The target is a bacterial DUF6516 family protein: MSYLAGIVGKKRTQKVSKQEKRIDETLQLSGRRRGALLKEEVWFEGDRVVKYSLAYINPRICAVDNGRVLGYDNTHQYHHRHFRGNVEAIEFHGYEALVTRFERELYQLWKVEDEQKDENPNQ

The starting design is a 68-residue minibinder: DDFLRFLRFLNFDDARFRRVNGTSIFTFFLGDDVYTFYRRRTRGNPPSYSLVARILLPIIESYRRRRQ

Co-folded model of the target and the binder:
């Protein structure tokens, strides 16, 4: 039981330290991505990222998870990836590395989306 | 604000800017396609390397290459 007391004490200290949301941005996409969104939210304590949420939402191609095709967040005290309703834990190597991974995956997804649309233009 | 400098660098002819209740709203066109960017006011200066700015750059560069 002392494990929870130690964790609560440290978390209480960080909860008293003000988390500041410094990024809260949404881009409504257009063109081949019309109706889709990119969203980024990031909270800091000092110069350290403590909470984040990254999402690519496209309801035209994803019916689950409120249209979230690809996302990353660290809610529920672990880092995890959402992909079309599937959730998996990930290793975290810093926020900047995560953003780079998200960006690369996003362009790979867009390549596939465009290839599928070109093959089946009525879908 | 480095993102505002980024938008000015892009020199969009029909770009619009509004601020509503602490939210900055940017509307701009790439050809016939309209993009809307929302940035909610936060404490301190926003970082220069937001995900949205990074994603927008290749989209815009691809559009500009087609116009050359």
């Amino acid at each position: 039981m002392s494990y929870l007391a130690g964790i609560v004490g440290k978390k209480r200290t960080q909860k008293v330290s003000k988390q500041e949301k410094r990024i809260d941005e949404t881009l409504q996409l257009s063109g081949r991505r019309r109706g889709a969104l990119l969203k980024e939210e990031v909270w800091f304590e000092g110069d350290r990222v403590v909470k984040y949420s990254l999402a690519y939402i496209n309801p035209r191609i994803c019916a689950v998870d409120n249209g979230r095709v690809l996302g990353y967040d660290n809610t529920h005290q672990y880092h995890h990836r959402h992909f079309r309703g599937n959730v998996e834990a990930i290793e975290f190597h810093g926020y900047e590395a995560l953003v780079t991974r998200f960006e690369r995956e996003l362009y790979q997804l867009w390549k596939v989306e465009d290839e599928q649309k070109d093959e089946n233009p009525n879908q | 604000d480095d993102f505002l400098r980024f938008l000015r660098f892009l020199n969009f002819d029909d770009a619009r800017f509004r601020r509503v209740n602490g939210t900055s709203i940017f509307t701009f066109f790439l050809g016939d396609d309209v993009y809307t960017f929302y940035r909610r006011r936060t404490r301190g200066n926003p970082p220069s390397y937001s995900l949205v700015a990074r994603i927008l750059l290749p989209i815009i560069e691809s559009y500009r290459r087609r116009r050359q």

The site has two parts. The binder's third strand pairs with a target strand through backbone hydrogen bonds to target D24, T26 and Q28, with one end beside the target's L29–G31 loop. The binder's second helix lies against target L27, L38 and E40 and the target's helical face from V99 to W110.

All structures and binding effects here are computed, not measured, and may be mistaken. Each mutant is made from and compared with the working design, the best so far. Residues belong to the binder unless marked as the target's.

## Mutant 1: P47H

My guess, from the prediction, is that P47H strengthens binding. The loop proline touches target I23, while histidine reaches both target I23 and F44. Its aromatic ring plausibly covers this hydrophobic patch better, although I55 and L56 give up some contact. P47H enters the working design.

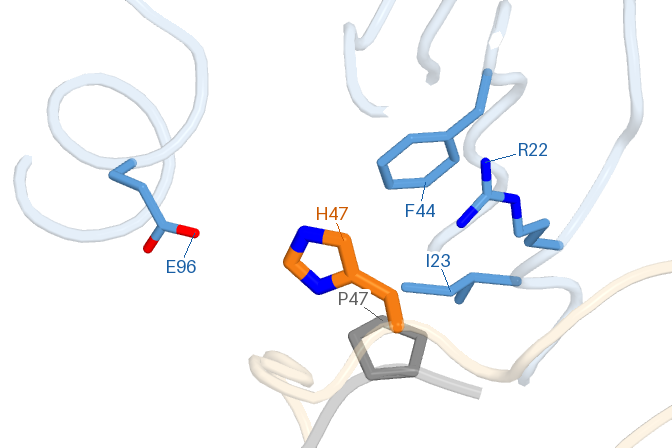
P47H near target I23 and F44, with the old side chain gray, the new one orange and target residues blue. The close-ups each come from a single predicted structure, whose polar contacts are dashed; only those that persist from model to model count as bonds in the text.

## Mutant 2: R40Y

When R40Y is modeled, the complex is about as stable as before. Tyrosine loses the salt bridge to target D24 but keeps the backbone hydrogen bond and packing there, suggesting that this strand position can do without its charge. R40 stays.

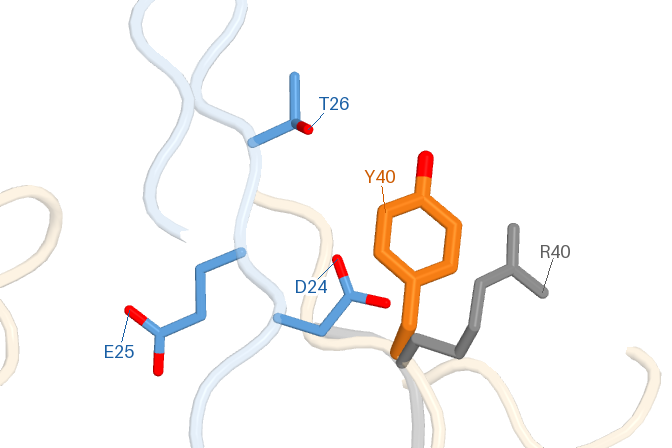
R40Y beside target D24, E25 and T26.

## Mutant 3: N45F and L51E

N45F with L51E is worth a look, because it severely impairs predicted binding. Loop residue N45 only grazes target R22, whereas helix residue L51 rests against target E40 and F102. The mutant cannot be placed reliably. A carboxylate between an acid and an aromatic ring is a likely problem, but neither mutation is tested alone. Both are dropped.

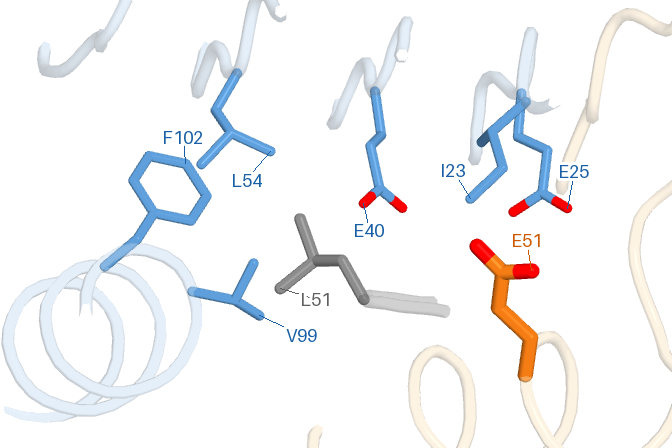
L51E laid onto the earlier design's pose, near target E40, V99 and F102.

## Mutant 4: Y35S

Y35S is evaluated for binding, and the computed call is strongly unfavorable. From the pairing strand, tyrosine lies across target L27, L29 and S30. Serine trades that for a hydrogen bond to the backbone of target Q28, and neighboring V34 loses its bond to target S30. Serine is probably too small and polar to cover the leucines, so Y35 stays.

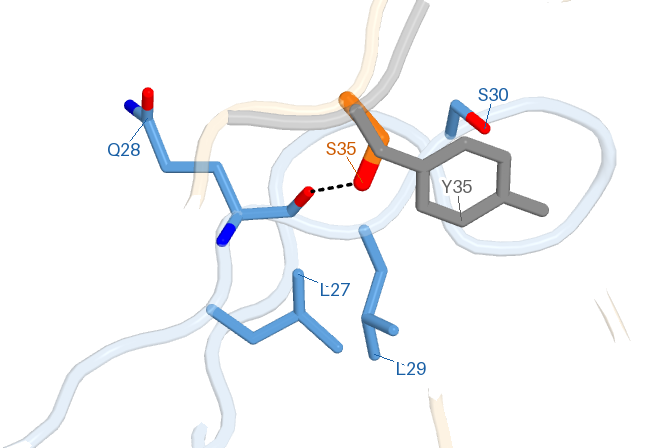
Y35S beside target L27, Q28, L29 and S30.

## Mutant 5: D33T

For D33T, the direction of predicted binding is sharply downward. Aspartate at this end of the strand sits against target G31. Threonine meets target S30 instead, and Y35 loses its hold on target L29 and S30. The branched side chain may disturb the fit against the loop, and it is not kept.

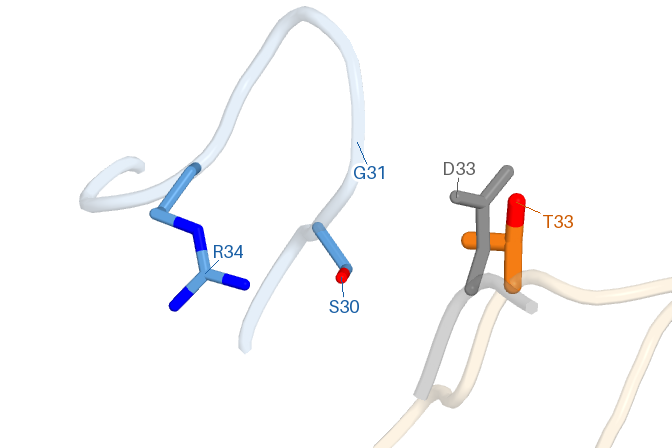
D33T near target S30, G31 and R34.

## Mutant 6: D33N

The D33N variant is expected to bind worse. Asparagine keeps the contact with target G31, so the contacts do not explain the loss. Both replacements remove a negative charge, which might matter with target R34 nearby, though no salt bridge is seen. D33 stays.

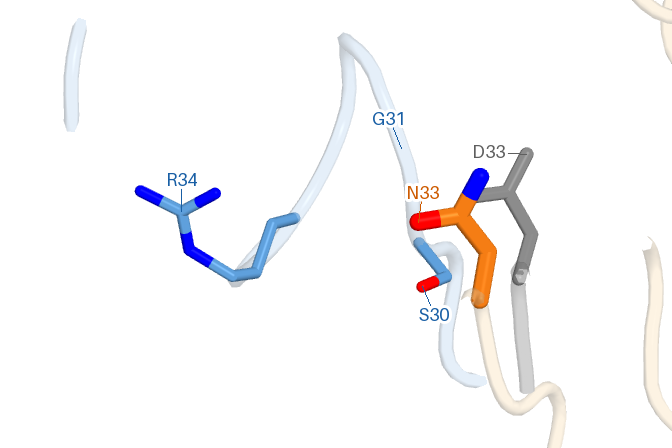
D33N near target S30, G31 and R34.

## Mutant 7: I59H

My reading of the model is that I59H greatly weakens binding. Isoleucine on the second helix leans on target W110, while histidine finds no stable partner. The tryptophan's broad ring seems to prefer a nonpolar neighbor, and I59 is retained.

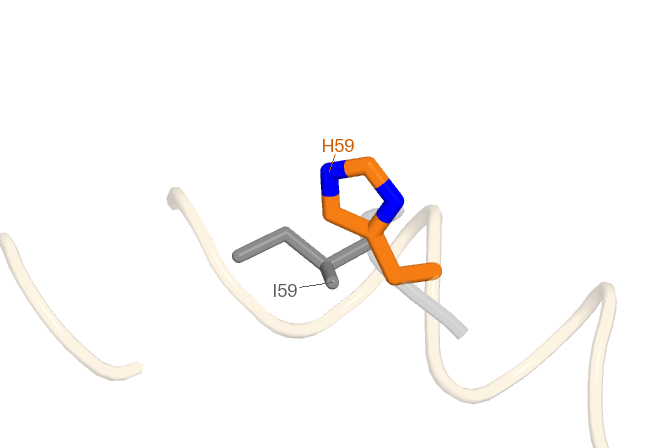
I59H, with the old binder laid onto the new pose and no target residue close enough to draw.

## Mutant 8: L51T

When L51T is modeled, the complex is essentially unaffected. Leucine's packing against target E40 and F102 gives way to contacts with target L54, V99 and E103. Threonine keeps the backbone hydrogen bond to target E40 and adds one from its hydroxyl, which may offset the smaller hydrophobic surface. The working design keeps L51.

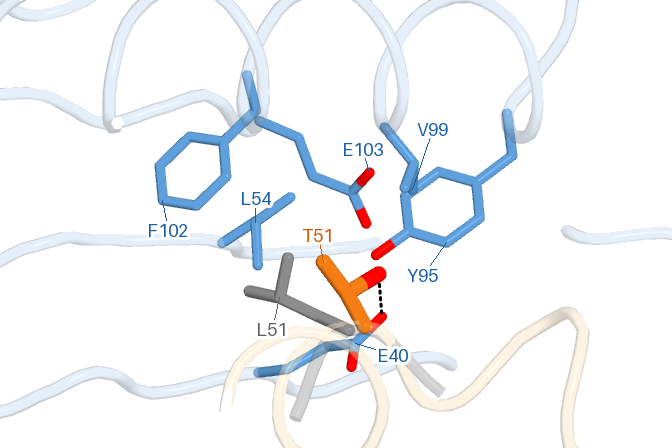
L51T among target E40, L54, V99, F102 and E103.

## Mutant 9: Y49R and R54F

Y49R with R54F deserves a look, because it impairs predicted binding. Loop position 49 loses its contact with target E96. On the helix, phenylalanine still touches target E103, but lacks arginine's salt bridge to it, hydrogen bond to target T100 and contact with target V99. Either mutation could be responsible, and neither is kept.

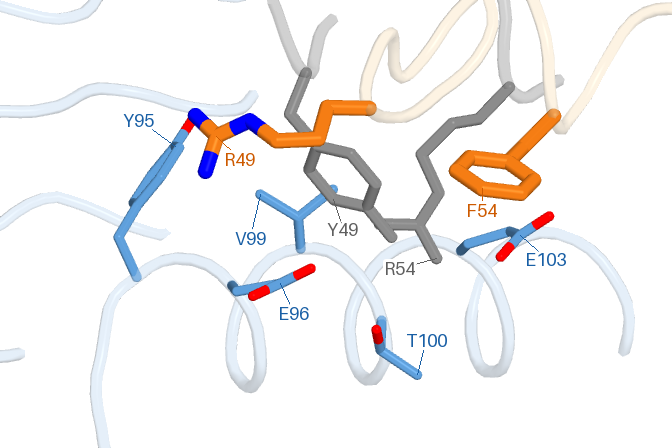
Y49R and R54F near target E96, V99, T100 and E103.

## Mutant 10: F28L

F28L is assessed for binding, and the predicted effect is neutral. Phenylalanine on the second strand only brushes target L27, and leucine makes no lasting contact, so there is probably little to lose. F28 stays.

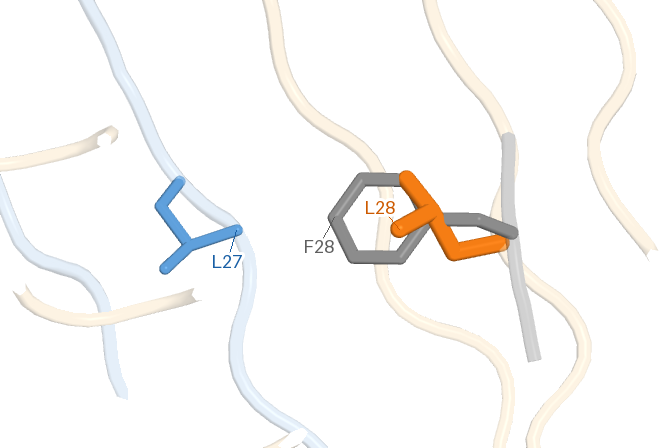
F28L near target L27.

## Mutant 11: R54M

For R54M, predicted binding moves downward. Methionine is long and flexible but uncharged, and it merely skims target V99 and E103. The salt bridge to target E103 and hydrogen bond to target T100 disappear, suggesting that arginine's charged tip is what counts. R54 stays.

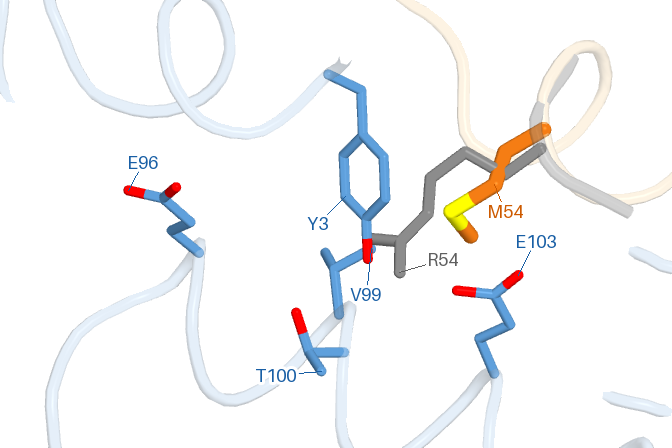
R54M near target V99, T100 and E103.

## Mutant 12: S50N

The S50N variant is predicted to bind about equally well. The loop serine hydrogen-bonds to target E25, which asparagine hardly touches. New contacts from I55 to target Y107 and from L56 to target L27 may compensate. The mutation is not carried forward.

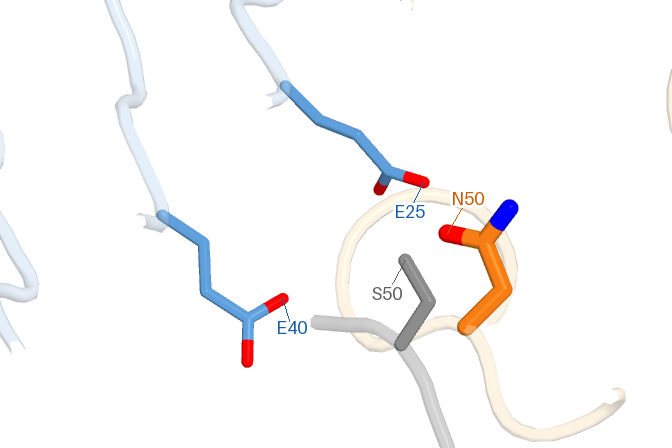
S50N near target E25 and E40.

## Mutant 13: Y35V and H47W

My guess is that Y35V with H47W weakens binding, as the model predicts. Tryptophan keeps histidine's contacts with target I23 and F44 and adds target V49 and Y95. Valine holds target L27 but loses target L29 and S30. Given Y35S, losing the tyrosine is the likelier cause, though tryptophan's own effect is unknown. Both are dropped.

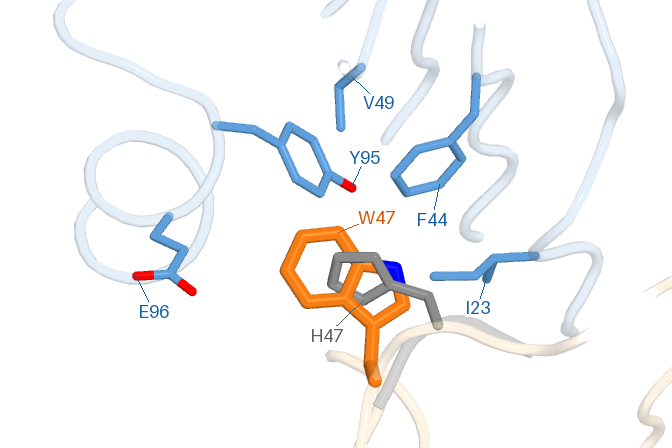
H47W among target I23, F44, V49 and Y95.

## Mutant 14: S50T and P58R

When S50T and P58R are modeled together, the complex is stabilized. Threonine preserves serine's hydrogen bond to target E25 and, with its extra methyl group, also packs against target I23 and E25. Arginine lies against target Y107, which P58 no longer touches steadily in the working design. Removing a proline may also help the helix. The credit cannot be divided, and both mutations join the working design.

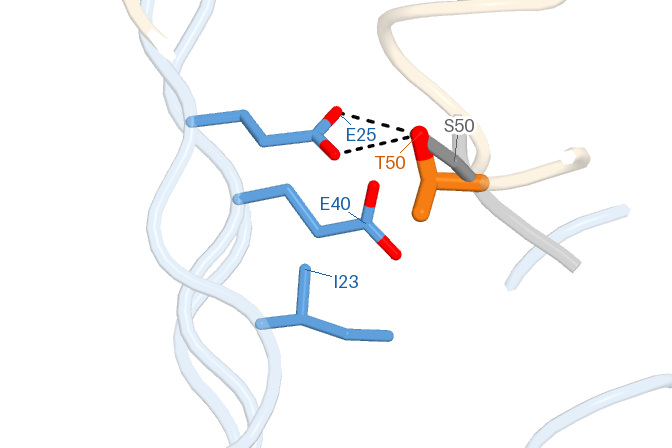
S50T near target I23, E25 and E40.

## Mutant 15: I55T

I55T is worth a look, because it hardly moves predicted binding. Isoleucine on the helix touches target L38, L106 and W110, and threonine loses only target L106. Their similar branched shape may preserve enough of the fit. I55 stays.

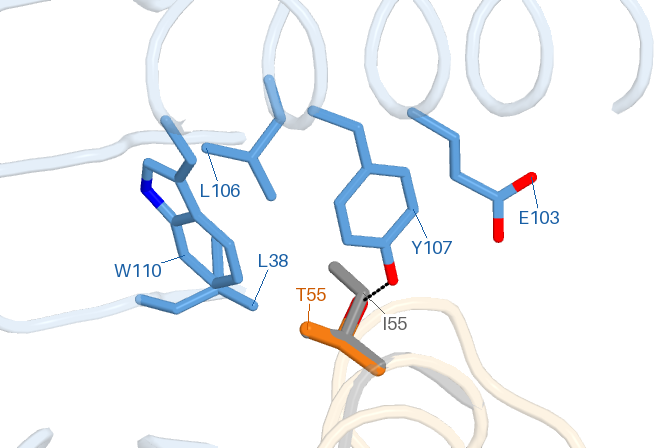
I55T near target L38, L106 and W110.

## Mutant 16: F37E and H47Q

F37E with H47Q is evaluated, and the prediction is strongly unfavorable. In the working design, strand residue F37 rests on target E25, and H47 on target I23. The mutant has no dependable bound arrangement from which to read new contacts. Repulsion between the new glutamate and target E25 is plausible, but losing the histidine ring may contribute. Neither is kept.

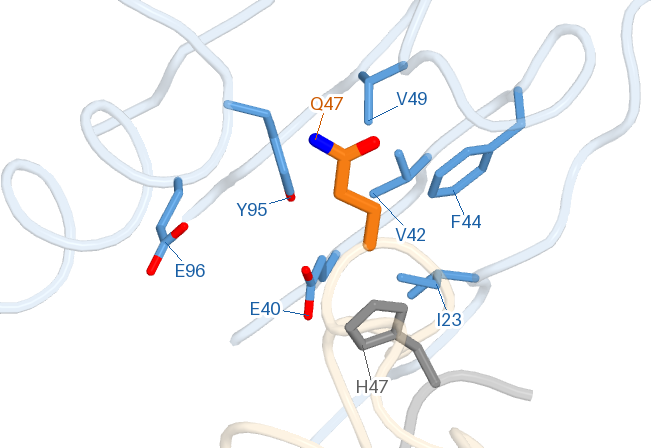
H47Q laid onto the earlier design's pose, near target I23 and F44.

## Mutant 17: Y35N and V52W

For Y35N with V52W, computed binding heads steeply downward. Asparagine replaces tyrosine's packing on target L29 and S30 with a hydrogen bond to the latter. On the helix, tryptophan still touches target L27 and L38 and hydrogen-bonds to target E25, but loses valine's packing and backbone bond with target E40. The binder shifts, perhaps to accommodate the large ring, although either mutation could cause the loss. Both are dropped.

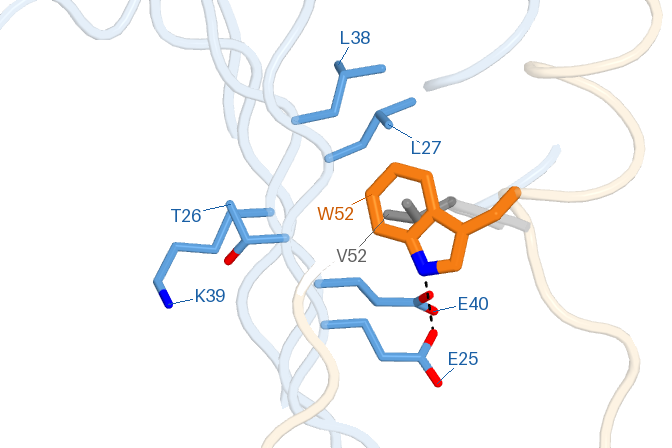
V52W among target E25, L27, L38 and E40.

## The final design

The best design carries P47H, S50T and P58R, and is predicted to bind better than the start: DDFLRFLRFLNFDDARFRRVNGTSIFTFFLGDDVYTFYRRRTRGNPHSYTLVARILLRIIESYRRRRQ

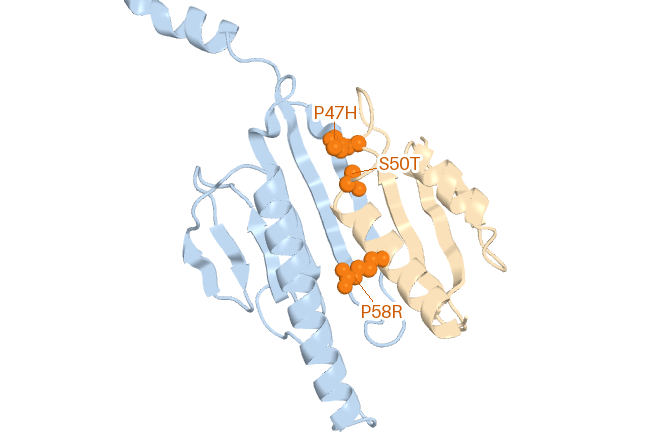
The final complex, with the target pale blue, the binder pale orange and side chains that differ from the start as orange spheres.

## What this target wants

The predictions favor a binder strand paired along target D24–Q28, with aspartate at 33 and a large side chain, here tyrosine, at 35 against the target loop. On the helix, they favor arginine at 54 for target E103 and nonpolar isoleucine at 59 for target W110. In the loop between, histidine at 47 is favored beside target I23. Threonine at 50 and arginine at 58 help as a pair, meeting target E25 and Y107 respectively.

Positions 28, 40, 51 and 55 each tolerate a substitution without predicted gain. The models argue against shrinking Y35, neutralizing D33 or R54, and making position 59 polar. Less certainly, since the evidence comes from double mutants, they also discourage bulk at 52 and acidic side chains at 37 and 51, which face target glutamates.